The starting design is a nanobody directed at a UPF0113 domain-containing protein from Ignicoccus.

Target: MSRVRPEAPSFRELARCLGAEPKVKLLRKGSSLCAGYSGCSFYVERKNAVTPGGVKLLARWAKRGVVKAPDERRAMLFLYGKDLFEFELVEPPCERGYVLVYWDDVLLGLGMIKKGIVLNLLDFGEFLRRGY

Starting nanobody: QVQLVESGGGLVQAGGSLRLSCAASGSTVSNYWMGWYRQAPGKQREVVATSLSKSLNYYADSVKGRFTISRDNDKNTVDLQMNNLKPEDTADYYCRAMNIGDGGGITDYWGQGTQVTVSS

Numbering is sequential along each chain, without an antibody scheme. The binder's Trp33, Thr50, Leu52 and Met98 gather around target Leu128, while its framework rests on target Gly131. In CDR2, Leu56 and Tyr58 lie against the target helix bearing Met76. CDR3 covers target Phe124 and Phe127 and reaches Lys56 and Arg60 on another helix.

All structures and effects described here are computed, not measured. Each variant is compared with the template, the best design up to that point.

## Variant 1: Leu52

Binder Leu52, a CDR2 residue resting on target Leu128, is swapped to Phe. The modelled interface deteriorates. No reliable pose emerges, so the cause is uncertain, though the ring may be too bulky here.

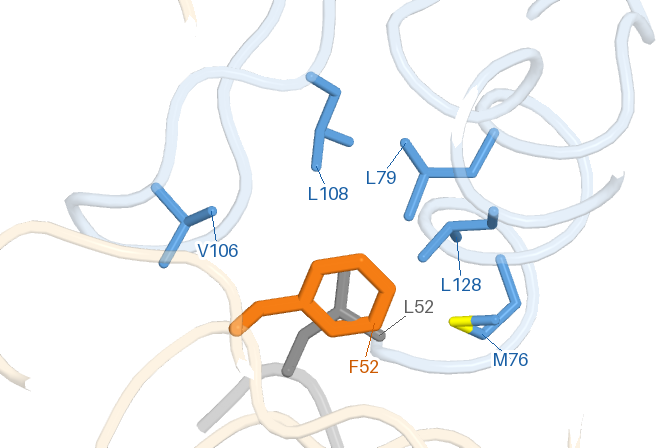
Leu52 to Phe near target Val106 and Leu128, with the old side chain gray, the new one orange and target residues blue. Dashes in these pictures mark polar contacts in a single prediction; the text counts only contacts that most of the models share.

## Variant 2: Ser55 and Asn99

The binder takes two swaps: Ser55 to Thr in CDR2 and Asn99 to Ala in CDR3. The serine grazes target Glu72, Trp103 and Asp104, and the asparagine grazes target Lys56. Together they are predicted to impair binding. The placement becomes uncertain, and neither swap can be singled out.

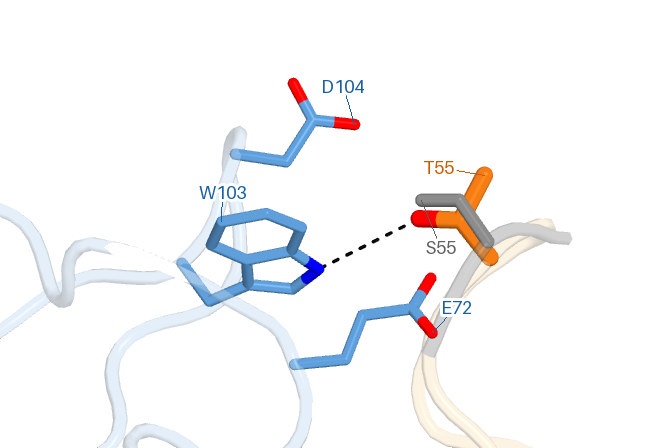
Ser55 to Thr beside target Glu72, Trp103 and Asp104.

## Variant 3: Gly104

In CDR3, Gly104 to Val adds a branched side chain where the binder only brushes target Gly53. Predicted affinity is essentially unchanged. The valine meets target Phe42, and binder Leu56 picks up target Val106, but these additions bring no apparent benefit.

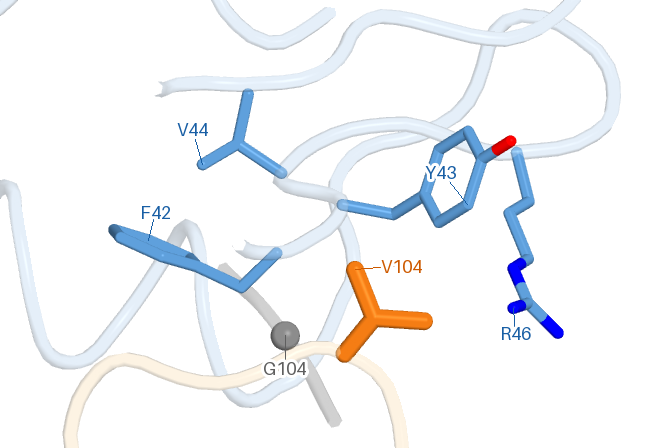
Gly104 to Val near target Phe42 and Val44, with the old binder overlaid on the new pose.

## Variant 4: Leu56

Binder Leu56 sits against target Glu72, Ala75, Met76 and Trp103, and is swapped to Met. The modelled interface holds steady. Methionine touches the same residues, so one medium-sized hydrophobic chain seems to serve as well as the other.

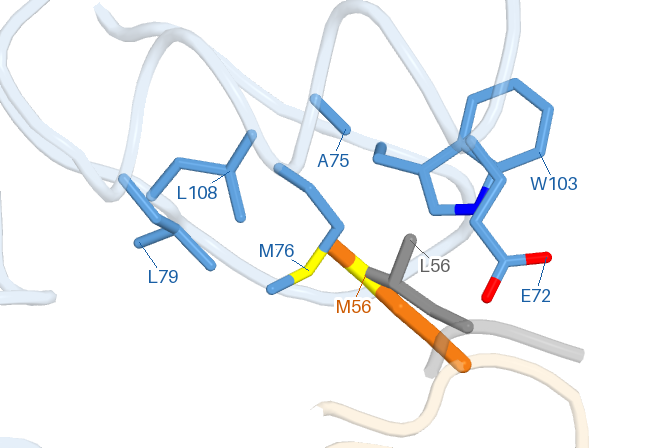
Leu56 to Met among target Glu72, Ala75, Met76 and Trp103.

## Variant 5: Gly104

Gly104 to Gln puts a polar chain at the binder position skimming target Gly53. Affinity is expected to stay about the same. Glutamine finds no lasting partner, suggesting that side chains here matter little in this template.

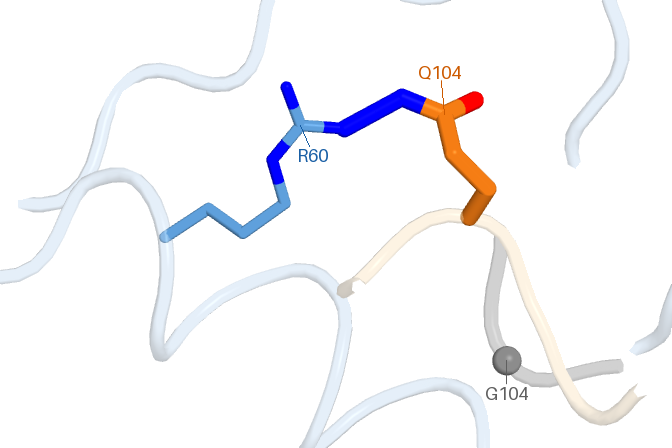
Gly104 to Gln near target Arg60, with the old binder overlaid on the new pose.

## Variant 6: Leu56

Leu56 to Phe brings a binder ring to the patch of target Glu72, Ala75, Met76 and Trp103. This is expected to enhance affinity, and the variant becomes the template. Phenylalanine keeps those contacts and extends to target Leu79 and Val106. Its broad face probably fills this mostly hydrophobic site between helix and strand better than leucine or methionine does.

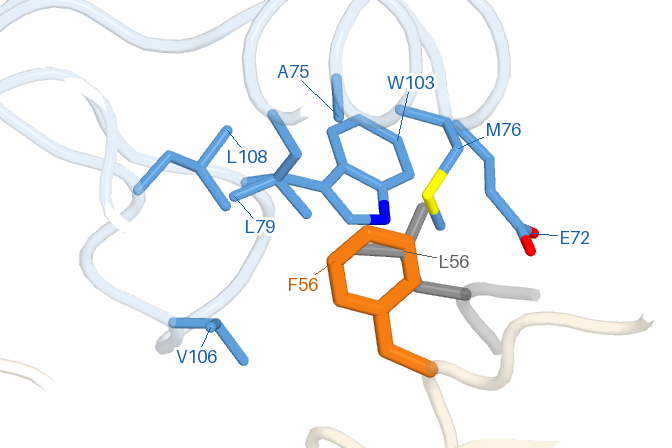
Leu56 to Phe with target Met76, Leu79, Trp103 and Val106.

## Variant 7: Gly101

CDR3 Gly101, lightly touching target Gly53 and Lys56, is swapped to Asp. The variant is expected to be a weaker binder. Despite its opposite charge, aspartate only grazes target Lys56, with no salt bridge. It may give up water or disturb the loop for nothing in return.

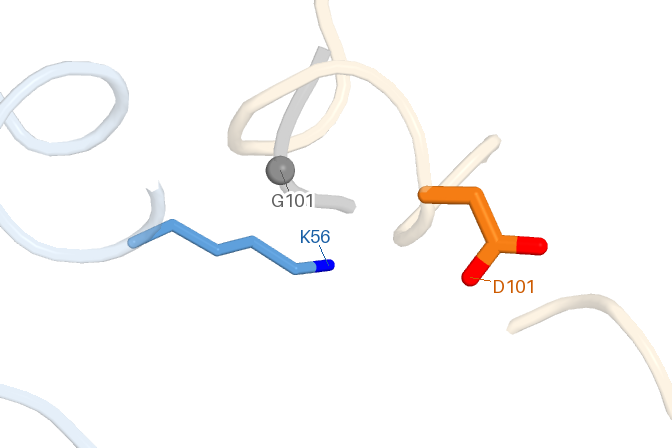
Gly101 to Asp near target Lys56, with the old binder overlaid on the new pose.

## Variant 8: Trp33

Trp33 to Phe shrinks the CDR1 ring that spans target Val106, Phe124 and Leu128. The swap is predicted to impair binding. Phenylalanine no longer reaches target Phe124, and binder Thr50 loses target Leu128. The larger indole appears necessary to cover this hydrophobic surface.

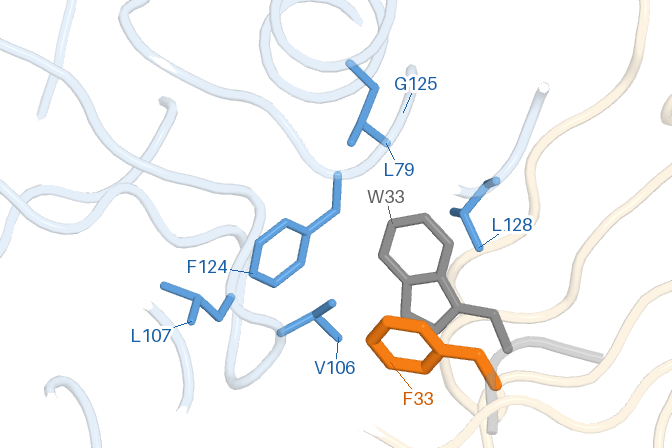
Trp33 to Phe facing target Val106, Phe124 and Leu128.

## Variant 9: Gly103 and Gly105

Gly103 to His and Gly105 to Ser change CDR3 residues that have no stable target contact. The modelled interface deteriorates. Both new side chains skim target Phe42, the histidine also brushing Leu57 and Arg60. Binder Val47 gains target Arg129, but binder Arg96 loses its hydrogen bond to the target Phe127 backbone. The loop may need glycine's flexibility at one or both positions.

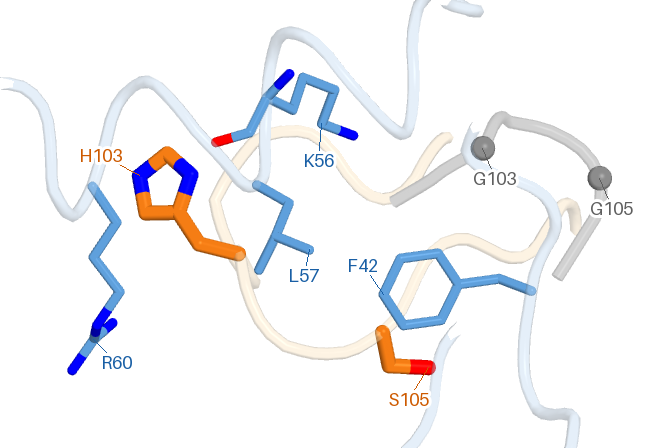
Gly103 to His and Gly105 to Ser near target Phe42, Leu57 and Arg60, with the old binder overlaid on the new pose.

## Variant 10: Phe56 and Met98

Phe56 to Leu removes the binder's ring from around target Met76 and Trp103, while Met98 to Arg replaces a CDR3 residue lying on target Phe127. The pair is expected to reduce affinity sharply, and no dependable pose is found. Reverting position 56 presumably costs something, but the starting design docked with leucine there. Suspicion therefore also falls on Arg98, a charge placed against a hydrophobic surface.

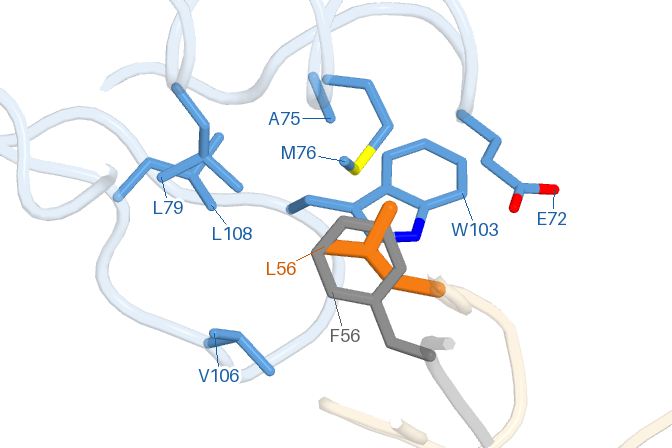
Phe56 to Leu beside target Met76, Leu79 and Trp103.

## Variant 11: Gly101 and Asp108

CDR3 receives Gly101 to Leu and Asp108 to Phe. The glycine barely meets target Gly53 and Lys56, and the aspartate has no consistent partner. The result is expected to be a much stronger binder and becomes the template, carrying both swaps alongside Phe56.

Phe108 lies against target Phe127, Arg130 and Tyr132, while Leu101 only brushes target Lys56 and Arg60. Target Lys56 gains a salt bridge from binder Asp102 and a hydrogen bond from the binder's Gly104 backbone, and binder Val47 meets target Arg129. The new aromatic packing is a plausible cause, but leucine may help shape the loop, and neither swap is tested alone.

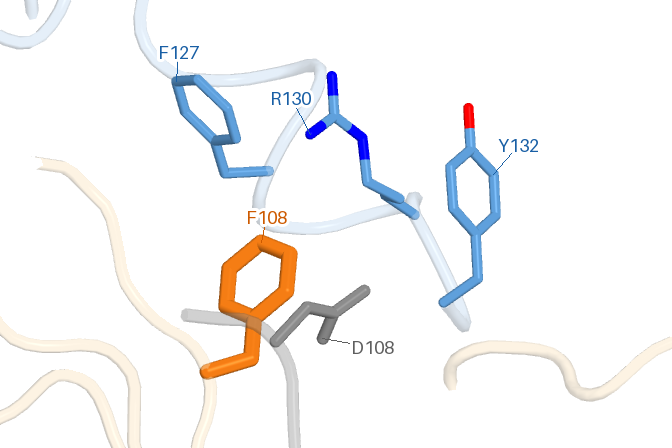
Asp108 to Phe with target Phe127, Arg130 and Tyr132.

## Variant 12: Ile100

Ile100 to Asp places a charge where CDR3 leans on target Phe124. The modelled interface deteriorates greatly. Aspartate forms a salt bridge with target Lys56, but binder Asp102 and Gly104 lose their bonds to that lysine. The new ion pair seems merely to displace existing bonds while sacrificing hydrophobic cover.

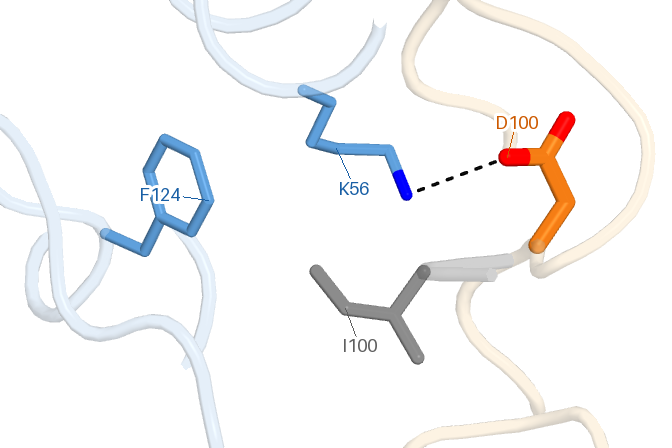
Ile100 to Asp with target Lys56 and Phe124.

## Variant 13: Trp33 and Asp102

Trp33 to Tyr alters the binder's ring over target Val106, Phe124 and Leu128, and Asp102 to Gln neutralizes its salt-bridge partner for target Lys56. The combination is predicted to impair binding severely.

Tyrosine hydrogen-bonds to the target Leu107 backbone but misses Phe124, and glutamine rests on target Arg60. Binder Gly104 releases target Lys56, and binder Tyr58 shifts from target Leu128 to Arg129. Either the smaller ring or the lost charge could be responsible.

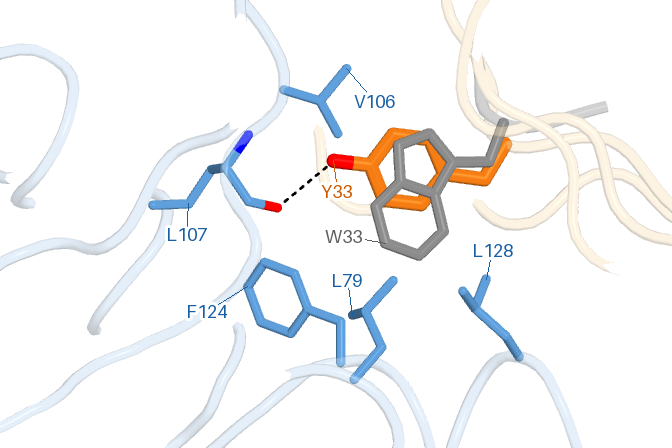
Trp33 to Tyr near target Val106, Leu107, Phe124 and Leu128.

## Variant 14: Leu101

Binder Leu101, at the fringe of target Lys56 and Arg60, is swapped to Asp. A much weaker binder is expected. Aspartate makes no stable contact, and although binder Ile100 moves onto target Lys56, binder Asp102 and Gly104 lose their bonds to it. Aspartate has now fared worse than both glycine and leucine, perhaps because a charge next to binder Asp102 unsettles the loop.

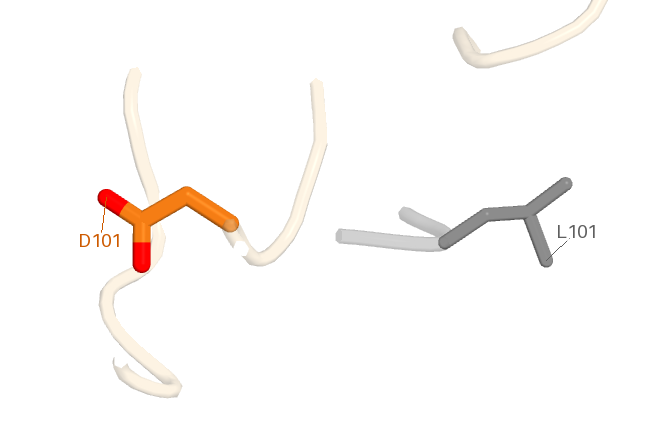
Leu101 to Asp, with the old binder overlaid on the new pose and no target residue near enough to draw.

## Variant 15: Arg96

Arg96 to Glu reverses the charge of the CDR3 residue that hydrogen-bonds to the backbone of target Phe127 and Arg130. This is expected to reduce affinity substantially. Glutamate just rests on target Gly131. Binder Phe108 slips from target Arg130 to Gly131, and a new backbone bond from binder Asn99 to target Lys56 does not compensate. Although an acid might seem suited to the nearby target arginine, it cannot donate hydrogen bonds to backbone carbonyls.

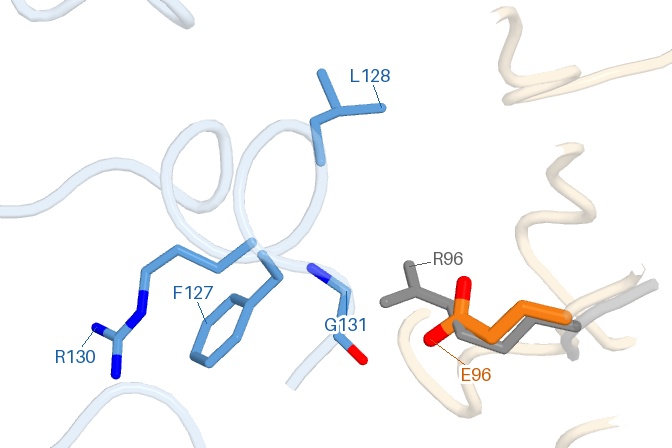
Arg96 to Glu near target Phe127, Arg130 and Gly131.

## Variant 16: Arg96

Arg96 to Ser puts a small, neutral residue in place of the binder's link to the target Phe127 and Arg130 backbone. Again the modelled interface deteriorates greatly. Serine has no steady contact, and binder Met98 shifts from target Phe127 to Leu128. Binder Leu52 loses target Val106, and the hydrogen bond to target Tyr80 passes from binder Tyr58 to the Tyr59 backbone. Since a neutral residue also suffers, arginine's reach and hydrogen-bond donors are probably what count.

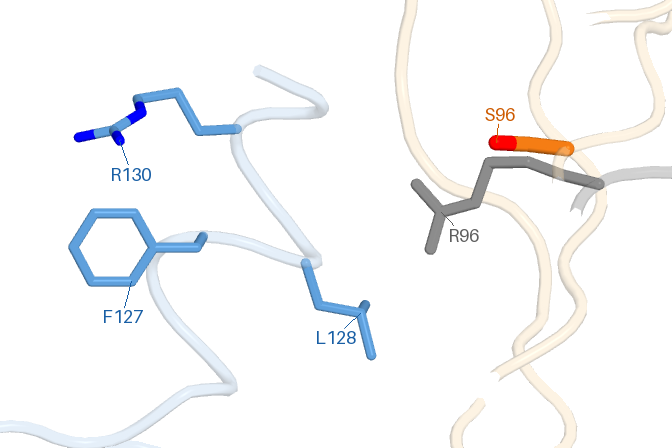
Arg96 to Ser near target Phe127, Leu128 and Arg130.

## Variant 17: Trp33 and Gly105

Trp33 to Tyr is paired with Gly105 to Tyr. The binder's tryptophan covers target Val106, Phe124 and Leu128, and the glycine's backbone now hydrogen-bonds to target Lys56. The swaps are predicted to impair binding heavily.

Tyr33 retains only target Leu128, while Tyr105 loses the lysine bond and grazes target Ser41 and Phe42. Binder Leu52 takes over target Leu79 from Phe56, and binder Tyr58 loses its bond to target Tyr80. Both swaps remove contacts, so both may contribute.

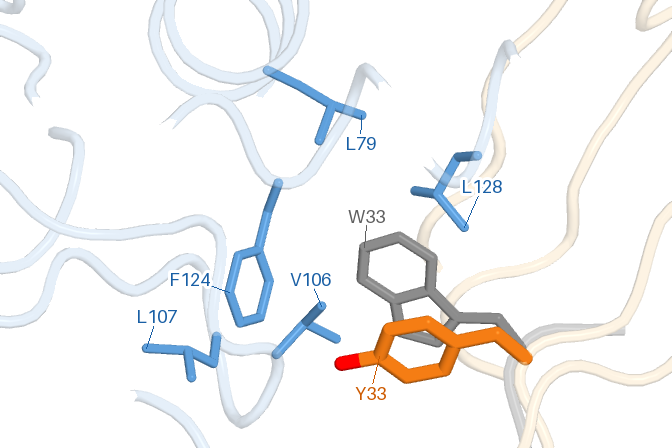
Trp33 to Tyr facing target Val106, Phe124 and Leu128.

## Variant 18: Trp33

Trp33 to Phe is applied alone to the current template, again at the binder position over target Val106, Phe124 and Leu128. It is expected to reduce affinity greatly. Phenylalanine keeps only target Val106. Binder Ile100 leaves target Phe124 for Lys56, and binder Tyr58 loses target Leu128 and its bond to Tyr80. Tryptophan thus seems to position its neighbours as well as cover the patch.

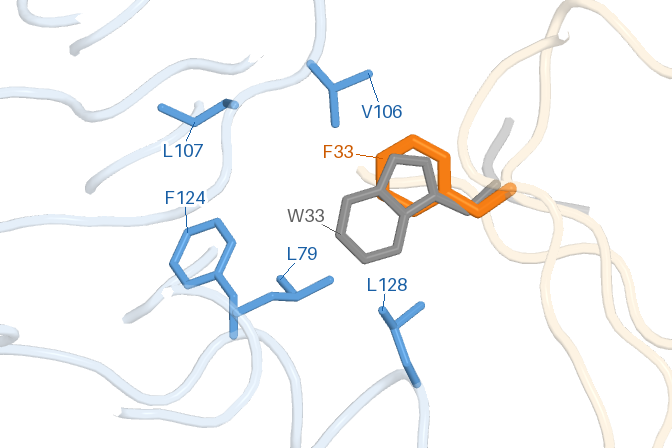
Trp33 to Phe near target Val106, Phe124 and Leu128.

## What this target wants

The best design is variant 11, which carries Leu56 to Phe, Gly101 to Leu and Asp108 to Phe. It has a confidently modelled interface and is expected to be a much stronger binder than the starting design.

Final nanobody: QVQLVESGGGLVQAGGSLRLSCAASGSTVSNYWMGWYRQAPGKQREVVATSLSKSFNYYADSVKGRFTISRDNDKNTVDLQMNNLKPEDTADYYCRAMNILDGGGITFYWGQGTQVTVSS

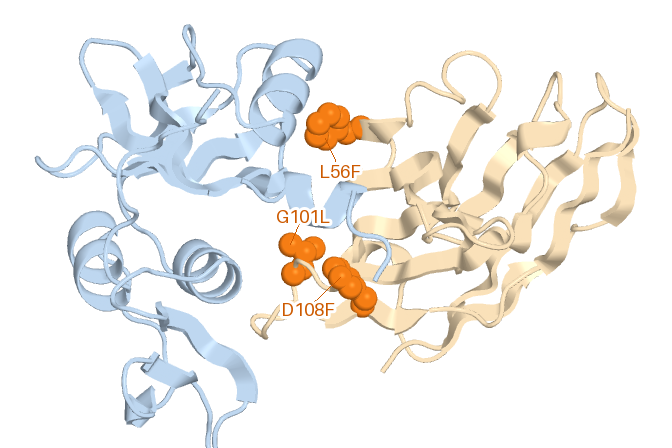
The final complex, with the target pale blue, the binder pale orange and side chains that differ from the start as orange spheres.

The predictions favor broad hydrophobic cover by the binder: Trp33 across target Val106, Phe124 and Leu128, and Phe56 against target Met76, Leu79 and Trp103. Aliphatic Leu52, Met98 and Ile100 complete that cover. They also favor Phe108 against target Phe127, Arg130 and Tyr132, although its benefit is seen only together with Leu101.

For polar contacts, they favor binder Arg96 donating to the target backbone at Phe127 and Arg130. The best model also holds target Lys56 with binder Asp102 and the backbone of a glycine-rich CDR3.

They argue against a smaller ring at binder position 33, phenylalanine at 52, aspartate at 100 or 101, and replacing Arg96. Arginine at 98 and side chains at 103 or 105 are suspect, though tested only in combinations. A basic target residue nearby is not reason enough to add an acid, as every such swap here is predicted to impair binding.